Interviewer: Which surface of the target does the binder cover?

Designer: The target is shikimate kinase from Acidimicrobiia. The binder covers helices bearing hydrophobic and charged side chains, along with neighbouring loops, some rich in glycine.

Interviewer: The target sequence is: MTPGSGRHVVLVGMMGSGKTTVGRRVAKVLGRPFVDADEAFIARFGRTVAAAFADDGEDGFRALEAELLAELIDVPDPLVIATGGGVVVREENRKRLADPDVFVVLLHAEPAFLASRTTEAAHRPLLADGDLAAVLQRLHDERIGWYQEVADEVLEVASFHEWGSSPKRAMAARIAARVGEPT

The starting design, a 91-residue minibinder, is: GPRSRYQEYILVGLEPFVLLGLEPLFQDFLRMLERVEEKVGGMDLSEEERQEKLFEVLLEEVEAYSEEHPEHRAFFEKAYREAMRRYRAAQ

This is the structural model for those sequences.
Amino acid sequence: MTPGSGRHVVLVGMMGSGKTTVGRRVAKVLGRPFVDADEAFIARFGRTVAAAFADDGEDGFRALEAELLAELIDVPDPLVIATGGGVVVREENRKRLADPDVFVVLLHAEPAFLASRTTEAAHRPLLADGDLAAVLQRLHDERIGWYQEVADEVLEVASFHEWGSSPKRAMAARIAARVGEPT
Amino acid sequence: GPRSRYQEYILVGLEPFVLLGLEPLFQDFLRMLERVEEKVGGMDLSEEERQEKLFEVLLEEVEAYSEEHPEHRAFFEKAYREAMRRYRAAQ
Repeated sequence: MTPGSGRHVVLVGMMGSGKTTVGRRVAKVLGRPFVDADEAFIARFGRTVAAAFADDGEDGFRALEAELLAELIDVPDPLVIATGGGVVVREENRKRLADPDVFVVLLHAEPAFLASRTTEAAHRPLLADGDLAAVLQRLHDERIGWYQEVADEVLEVASFHEWGSSPKRAMAARIAARVGEPT
Repeated sequence: GPRSRYQEYILVGLEPFVLLGLEPLFQDFLRMLERVEEKVGGMDLSEEERQEKLFEVLLEEVEAYSEEHPEHRAFFEKAYREAMRRYRAAQ
């Protein structure tokens, strides 16, 4: 059994970094509930993230996202939470993630890596990997300081893919080992 | 080189998916783009005609998708409307 951290494990990172798959595996290793923030959003508010954005705009969605994060972190039994890629945008969320009872893991990847893994690149001649990478680069540049600010642990996703046949399992094992260590 | 008007429209439309991290919905949109490219790629069109046809076929794909997934219609209309506004303003 991993030494008894009462800390939630919260995964942050850009779309395509593997937060949900890695998070589910971490939860299994630790014997804890797993929460996908997008699914929890539907359960809590009765509508999808996409619908909330359409109805209320980005700022309206971000307010609901912040409310949800606060509720999840207040759950007394430790969870593993895969968050939306923009959860770090609001300062109030960054402050909540800084709580010593929360262990934040950044799954970091360069935009070009994310673009290549998100598309089946050989089959989309009108949308090259470079076009998606440019969109991802803009958001990465905006967010990277915030990701680094909140992270207790940073995993470089591309490095795990270079050396393993099970990179997401390897990332999950690393996270489970680190959450049990003293801060 | 500069992107075509269609390519710029597609890039503008991508931003909400990535901004919100809507990975399954984004994969569906990429599959729509693939279908658009397949349909138009078989046509004998001038470059100007091709740009207009790509746009026309994309609108049809988004409408068909929205009929199957009415819970996403408002999102596509919001993302599409802003991209369309920018596309038309650049004409």

What kind of evidence do we have?

Designer: Every structure and outcome is a computer prediction, with no binding measured. Each trial is compared with the parent sequence, the best design up to that point.

Interviewer: What does p.Leu30Ser + p.Leu33Gly + p.His72Asn do?

Designer: It underperforms in silico. Binder Leu33, in helix 2, rests against target Leu127, whereas glycine only grazes target Leu126. Ser30 remains peripheral, and Asn72 loses a faint contact with target Ala50. Removing hydrophobic side chains may be the cost, but the mutations come together.

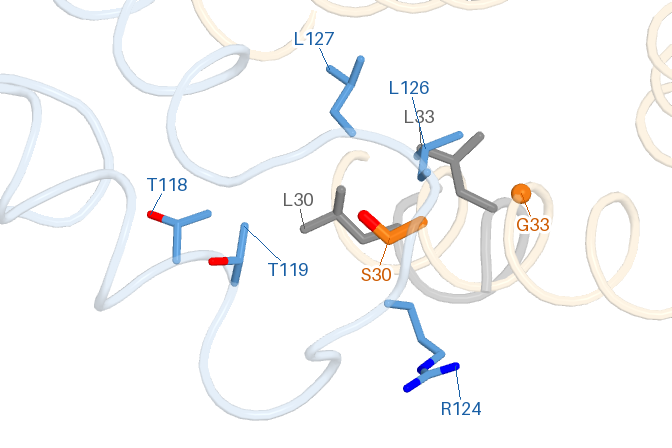
Binder p.Leu30Ser + p.Leu33Gly near target Thr118, Leu126 and Leu127, with old side chains gray, new ones orange and target residues blue. Here and below, any dashes link polar atoms that lie close in one sampled model; the text follows the consensus of the predictions, so the two can differ.

Interviewer: How about p.Leu20Asp + p.Leu33Arg + p.Glu34Tyr?

Designer: Predicted affinity falls steeply, and no reliable binding arrangement emerges. Binder Leu20, in helix 1, normally sits against target Val49, Phe53 and Phe61. Burying a charge there would be costly, though Arg33 also replaces a hydrophobic contact and could contribute.

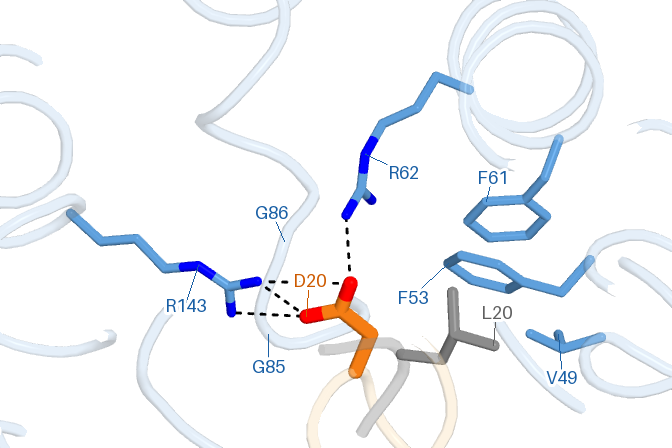
Binder p.Leu20Asp with target Val49, Phe53 and Phe61.

Interviewer: And p.Val18Ala + p.Leu19Arg + p.Arg31Gln?

Designer: Predicted affinity holds steady. Binder Ala18 largely gives up valine's contacts with target Met15, Val135, Leu136 and Leu139. Arg19 forms salt bridges with target Glu58 and Glu142 while keeping its backbone hydrogen bonds to target Arg62 and Arg143. Gain and loss may cancel; position 31 stays off the interface.

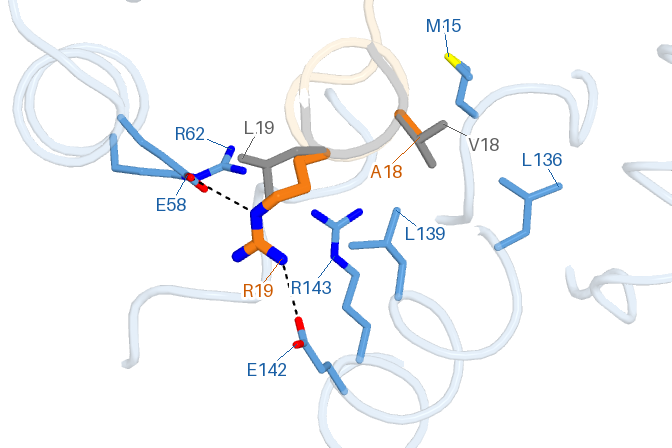
Binder p.Val18Ala + p.Leu19Arg with target Glu58, Leu136, Leu139 and Glu142.

Interviewer: What happens with p.Pro16Trp?

Designer: It outperforms the parent sequence in silico by a wide margin and takes its place. Both residues, in helix 1, touch target Phe53, but tryptophan offers a broad aromatic face and restores a backbone NH, which may favor the helix. Elsewhere, binder Glu71 gains contact with target Thr48, while binder Val18 and Leu20 leave target Met15 and Val49, respectively.

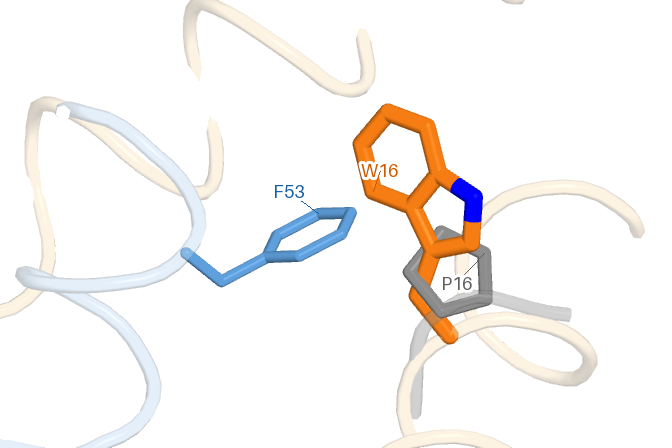
Binder p.Pro16Trp beside target Phe53.

Interviewer: What about p.Phe75Ala, in helix 4?

Designer: There is a large fall in predicted affinity. Binder Phe75 lies against target Ala50 and Phe53, and alanine reaches only Ala50. This single mutation suggests that covering the target's exposed aromatic ring matters.

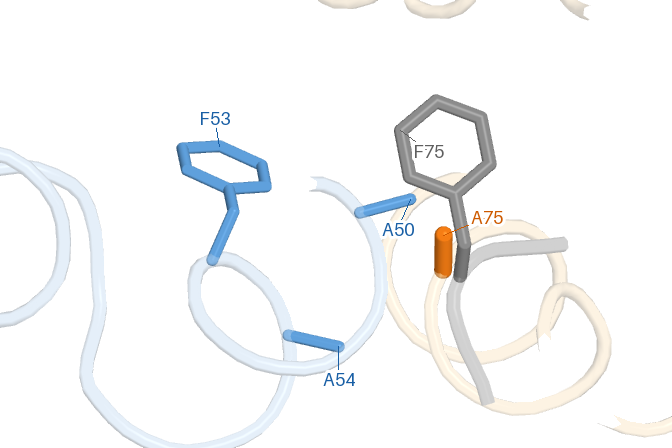
Binder p.Phe75Ala with target Ala50, Phe53 and Ala54.

Interviewer: And p.Phe75Ile at the same position?

Designer: It underperforms too, though less severely. Isoleucine retains contact with target Ala50 and Phe53, but binder Glu71 and His72 slip off target Thr48. A branched side chain apparently replaces the flat ring only in part.

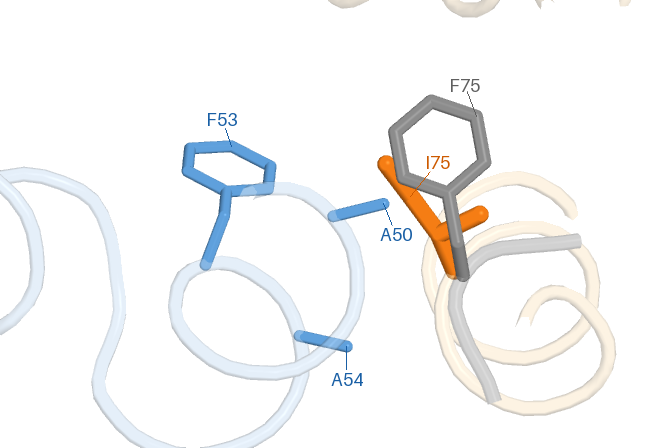
Binder p.Phe75Ile with target Ala50, Phe53 and Ala54.

Interviewer: How does p.Leu11Arg + p.Phe17Tyr + p.Leu20Glu fare?

Designer: It underperforms badly in silico, with no dependable placement on the target. In the parent sequence, binder Leu11 touches target Asp131, and binder Phe17 skims target Met15. Glu20 again puts a charge where leucine meets target Phe53 and Phe61, a plausible but unisolated cause.

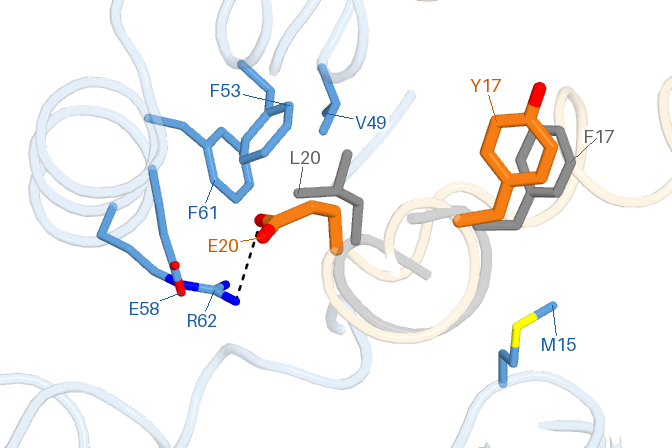
Binder p.Phe17Tyr + p.Leu20Glu with target Met15, Phe53 and Phe61.

Interviewer: What comes of p.His72Tyr?

Designer: Predicted affinity is essentially unchanged. Tyrosine keeps this helix 4 position against target Thr48 and also reaches target Ala50, without evident benefit. The parent sequence keeps histidine.

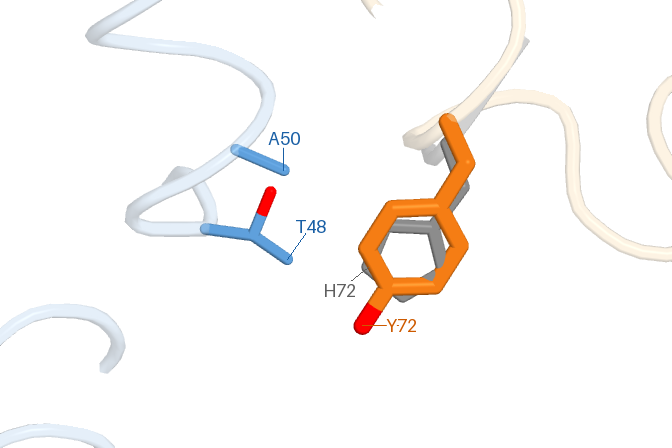
Binder p.His72Tyr with target Thr48 and Ala50.

Interviewer: And p.Arg3Lys + p.Leu20Val + p.Phe26Leu?

Designer: The trial is level with the parent sequence in silico. Binder Val20 still meets target Phe53 and Phe61. Leu26, in helix 2, keeps target Met15 and Thr118 but loses Leu132, and Lys3 drops a marginal contact with target Asp131. Smaller side chains seem tolerable at 20 and 26 when they stay hydrophobic.

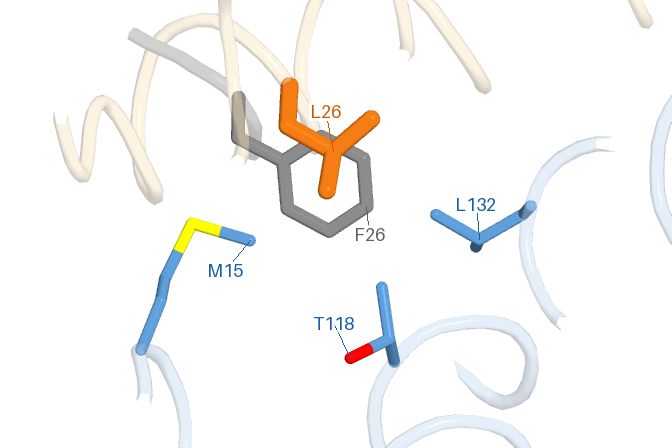
Binder p.Phe26Leu with target Met15, Thr118 and Leu132.

Interviewer: What does p.Arg31Glu + p.Glu34Arg + p.Glu71Ile give?

Designer: Predicted affinity falls sharply. Binder Ile71 touches target Thr48 as glutamate does, position 31 remains out of contact, and Arg34 loses only a glancing touch on target Ala122. The contacts do not explain a loss this large.

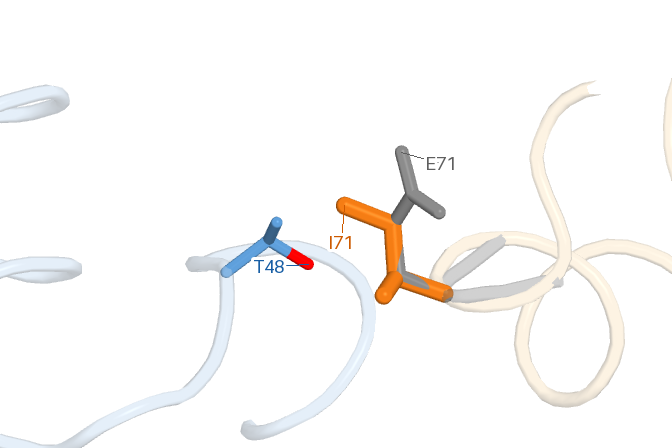
Binder p.Glu71Ile beside target Thr48.

Interviewer: How about p.Glu34Asp + p.Glu37Asp + p.Lys78Glu?

Designer: It neither outperforms nor underperforms in silico. In helix 2, binder Asp34 gains a salt bridge with target Arg124, and Asp37 settles against target Leu126. In helix 4, Glu78 keeps target Ala54 but loses lysine's contact with Phe53, perhaps offsetting those gains.

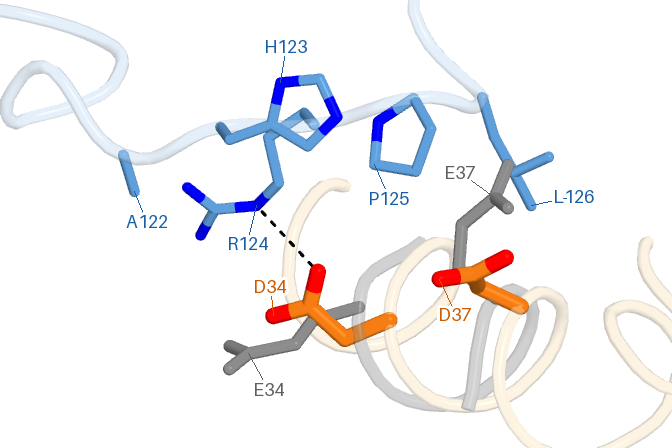
Binder p.Glu34Asp + p.Glu37Asp with target Ala122, Arg124 and Leu126.

Interviewer: And p.Phe17Tyr + p.Gly21Leu + p.Lys78Arg?

Designer: A steep fall in predicted affinity follows, and the binder's position becomes uncertain. Binder Gly21 sits in a loop close to target Met15 and Asp38, where leucine may fit poorly. Tyr17, which also appears in an earlier losing trial, or Arg78 could equally be responsible.

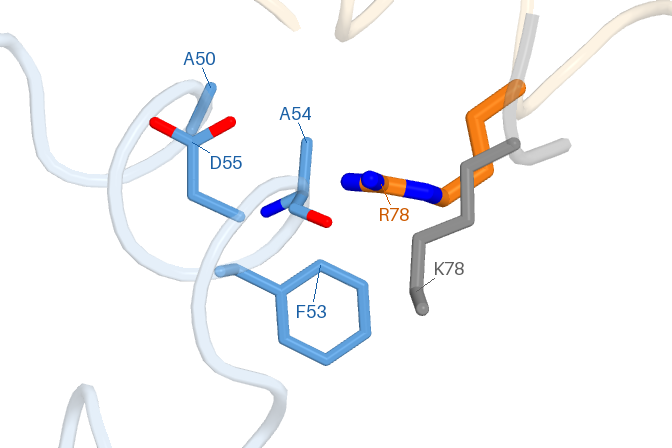
Binder p.Lys78Arg, overlaid on the parent sequence's pose, with target Phe53, Ala54 and Asp55.

Interviewer: What about p.Leu22Lys + p.Ala74Glu + p.Lys78Gln?

Designer: It greatly underperforms in silico, yielding no trustworthy complex. Binder Leu22, in the same loop, covers target Val49 and Ala50, while binder Ala74 and Lys78 border target Ala54. New charges at 22 and 74 probably suit this nonpolar patch poorly, though their effects cannot be separated.

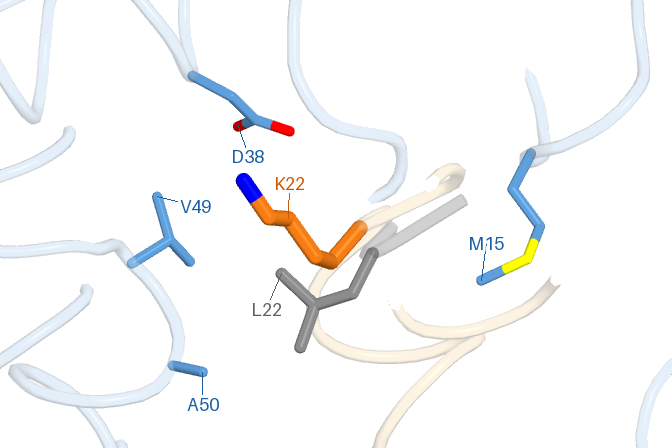
Binder p.Leu22Lys with target Val49 and Ala50.

Interviewer: And p.Leu19Trp + p.His72Leu + p.Phe75Ser?

Designer: Predicted affinity falls heavily, with no convincing docked structure. Serine removes the binder's Phe75 ring, whose loss alone is already costly. Bulky Trp19 might also crowd target Glu58 and Leu139, but its effect, like that of Leu72, remains unknown.

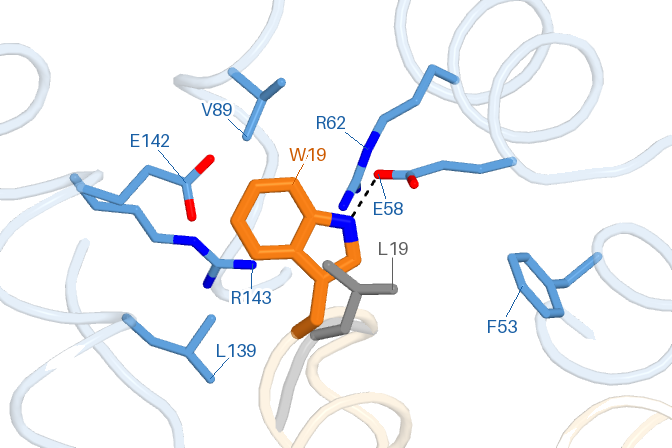
Binder p.Leu19Trp with target Glu58, Arg62, Leu139 and Arg143.

Interviewer: What happens with p.Glu23Tyr + p.Leu30Met + p.Glu71Asp?

Designer: It performs much like the parent sequence in silico. Binder Tyr23, in helix 2, lies across target Met15, Gly16 and Thr118 but forfeits glutamate's hydrogen bond to the Gly16 backbone, possibly an even trade. Met30 stays peripheral, and Asp71 still touches target Thr48.

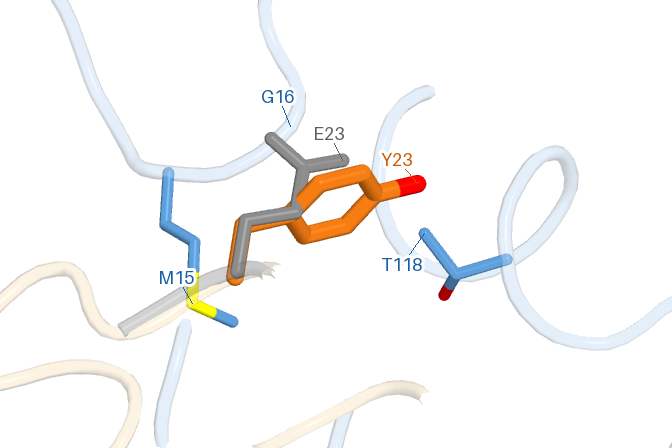
Binder p.Glu23Tyr with target Met15, Gly16 and Thr118.

Interviewer: And p.His72Asn by itself?

Designer: Predicted affinity barely moves, although asparagine only brushes target Thr48 and Ala50. Binder position 72 appears permissive. That points toward the helix 2 mutations in the first trial, though the parent sequence differs.

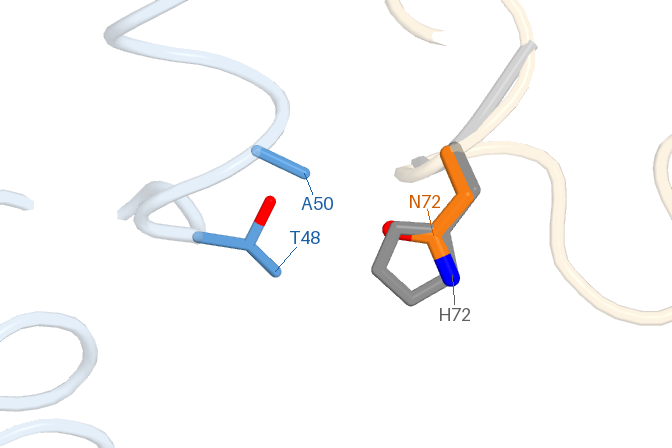
Binder p.His72Asn with target Thr48 and Ala50.

Interviewer: What does p.Gly21Asp + p.Glu37Gln + p.Leu54Lys do?

Designer: Predicted affinity rises, and this becomes the parent sequence. Where glycine makes little contact, binder Asp21 forms a salt bridge with target Lys19, hydrogen-bonds to the target's Gly85 backbone and nestles against Met15 and Gly84. A lysine beside glycine-rich loops is a natural home for a carboxylate. Binder Gln37 also rests on target Leu126, while Lys54, in helix 3, makes no lasting contact. Asp21 is the likeliest contributor, but no trial isolates it.

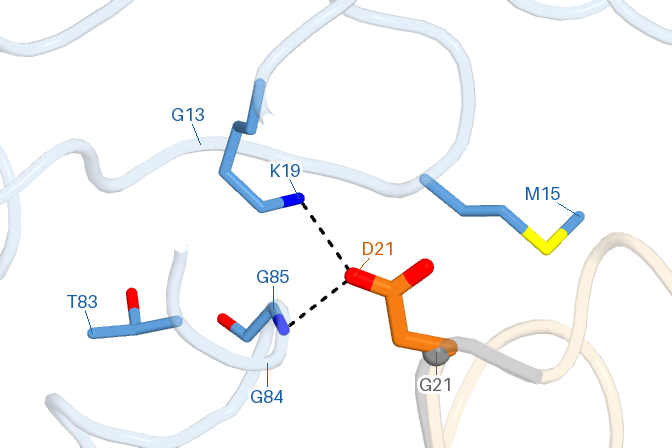
Binder p.Gly21Asp with target Met15, Lys19, Gly84 and Gly85.

Interviewer: Which design is best overall?

Designer: The one carrying p.Pro16Trp + p.Gly21Asp + p.Glu37Gln + p.Leu54Lys, which far outperforms the start in silico and has a confidently modelled interface.

Its sequence is: GPRSRYQEYILVGLEWFVLLDLEPLFQDFLRMLERVQEKVGGMDLSEEERQEKKFEVLLEEVEAYSEEHPEHRAFFEKAYREAMRRYRAAQ

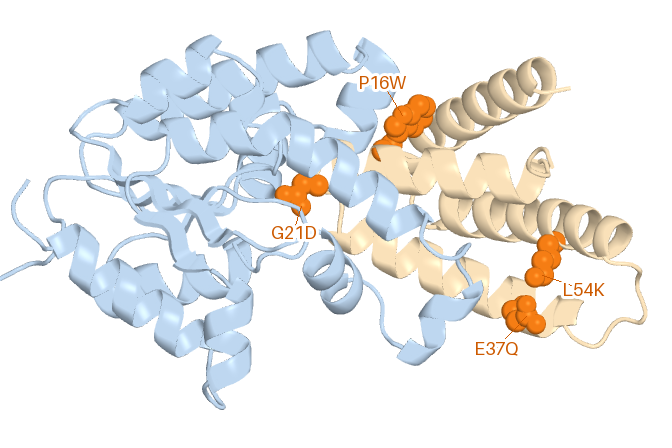
The whole final complex, with the target pale blue, the binder pale orange and side chains differing from the start as orange spheres.

Interviewer: So what does this target want from a binder?

Designer: The predictions favor aromatic cover for target Phe53, from binder Trp16 and Phe75, the best-supported choices. They also favor hydrophobic residues at binder 20 and 22 against target Phe61, Val49 and Ala50, and at 33 beside the target's Leu126 and Leu127. Binder Leu14, Val18 and Phe26 cover the target's nonpolar stretch from Leu132 to Leu139, with some room to shrink at 18 and 26. The backbone at binder 19 hydrogen-bonds to target Arg62 and Arg143, and aspartate at 21 appears to suit target Lys19. Binder 72 accepts tyrosine or asparagine without predicted gain. The predictions argue against shrinking Phe75 and, less certainly because those mutations come in groups, against charges at 20 and 22 or stripping the side chain from 33.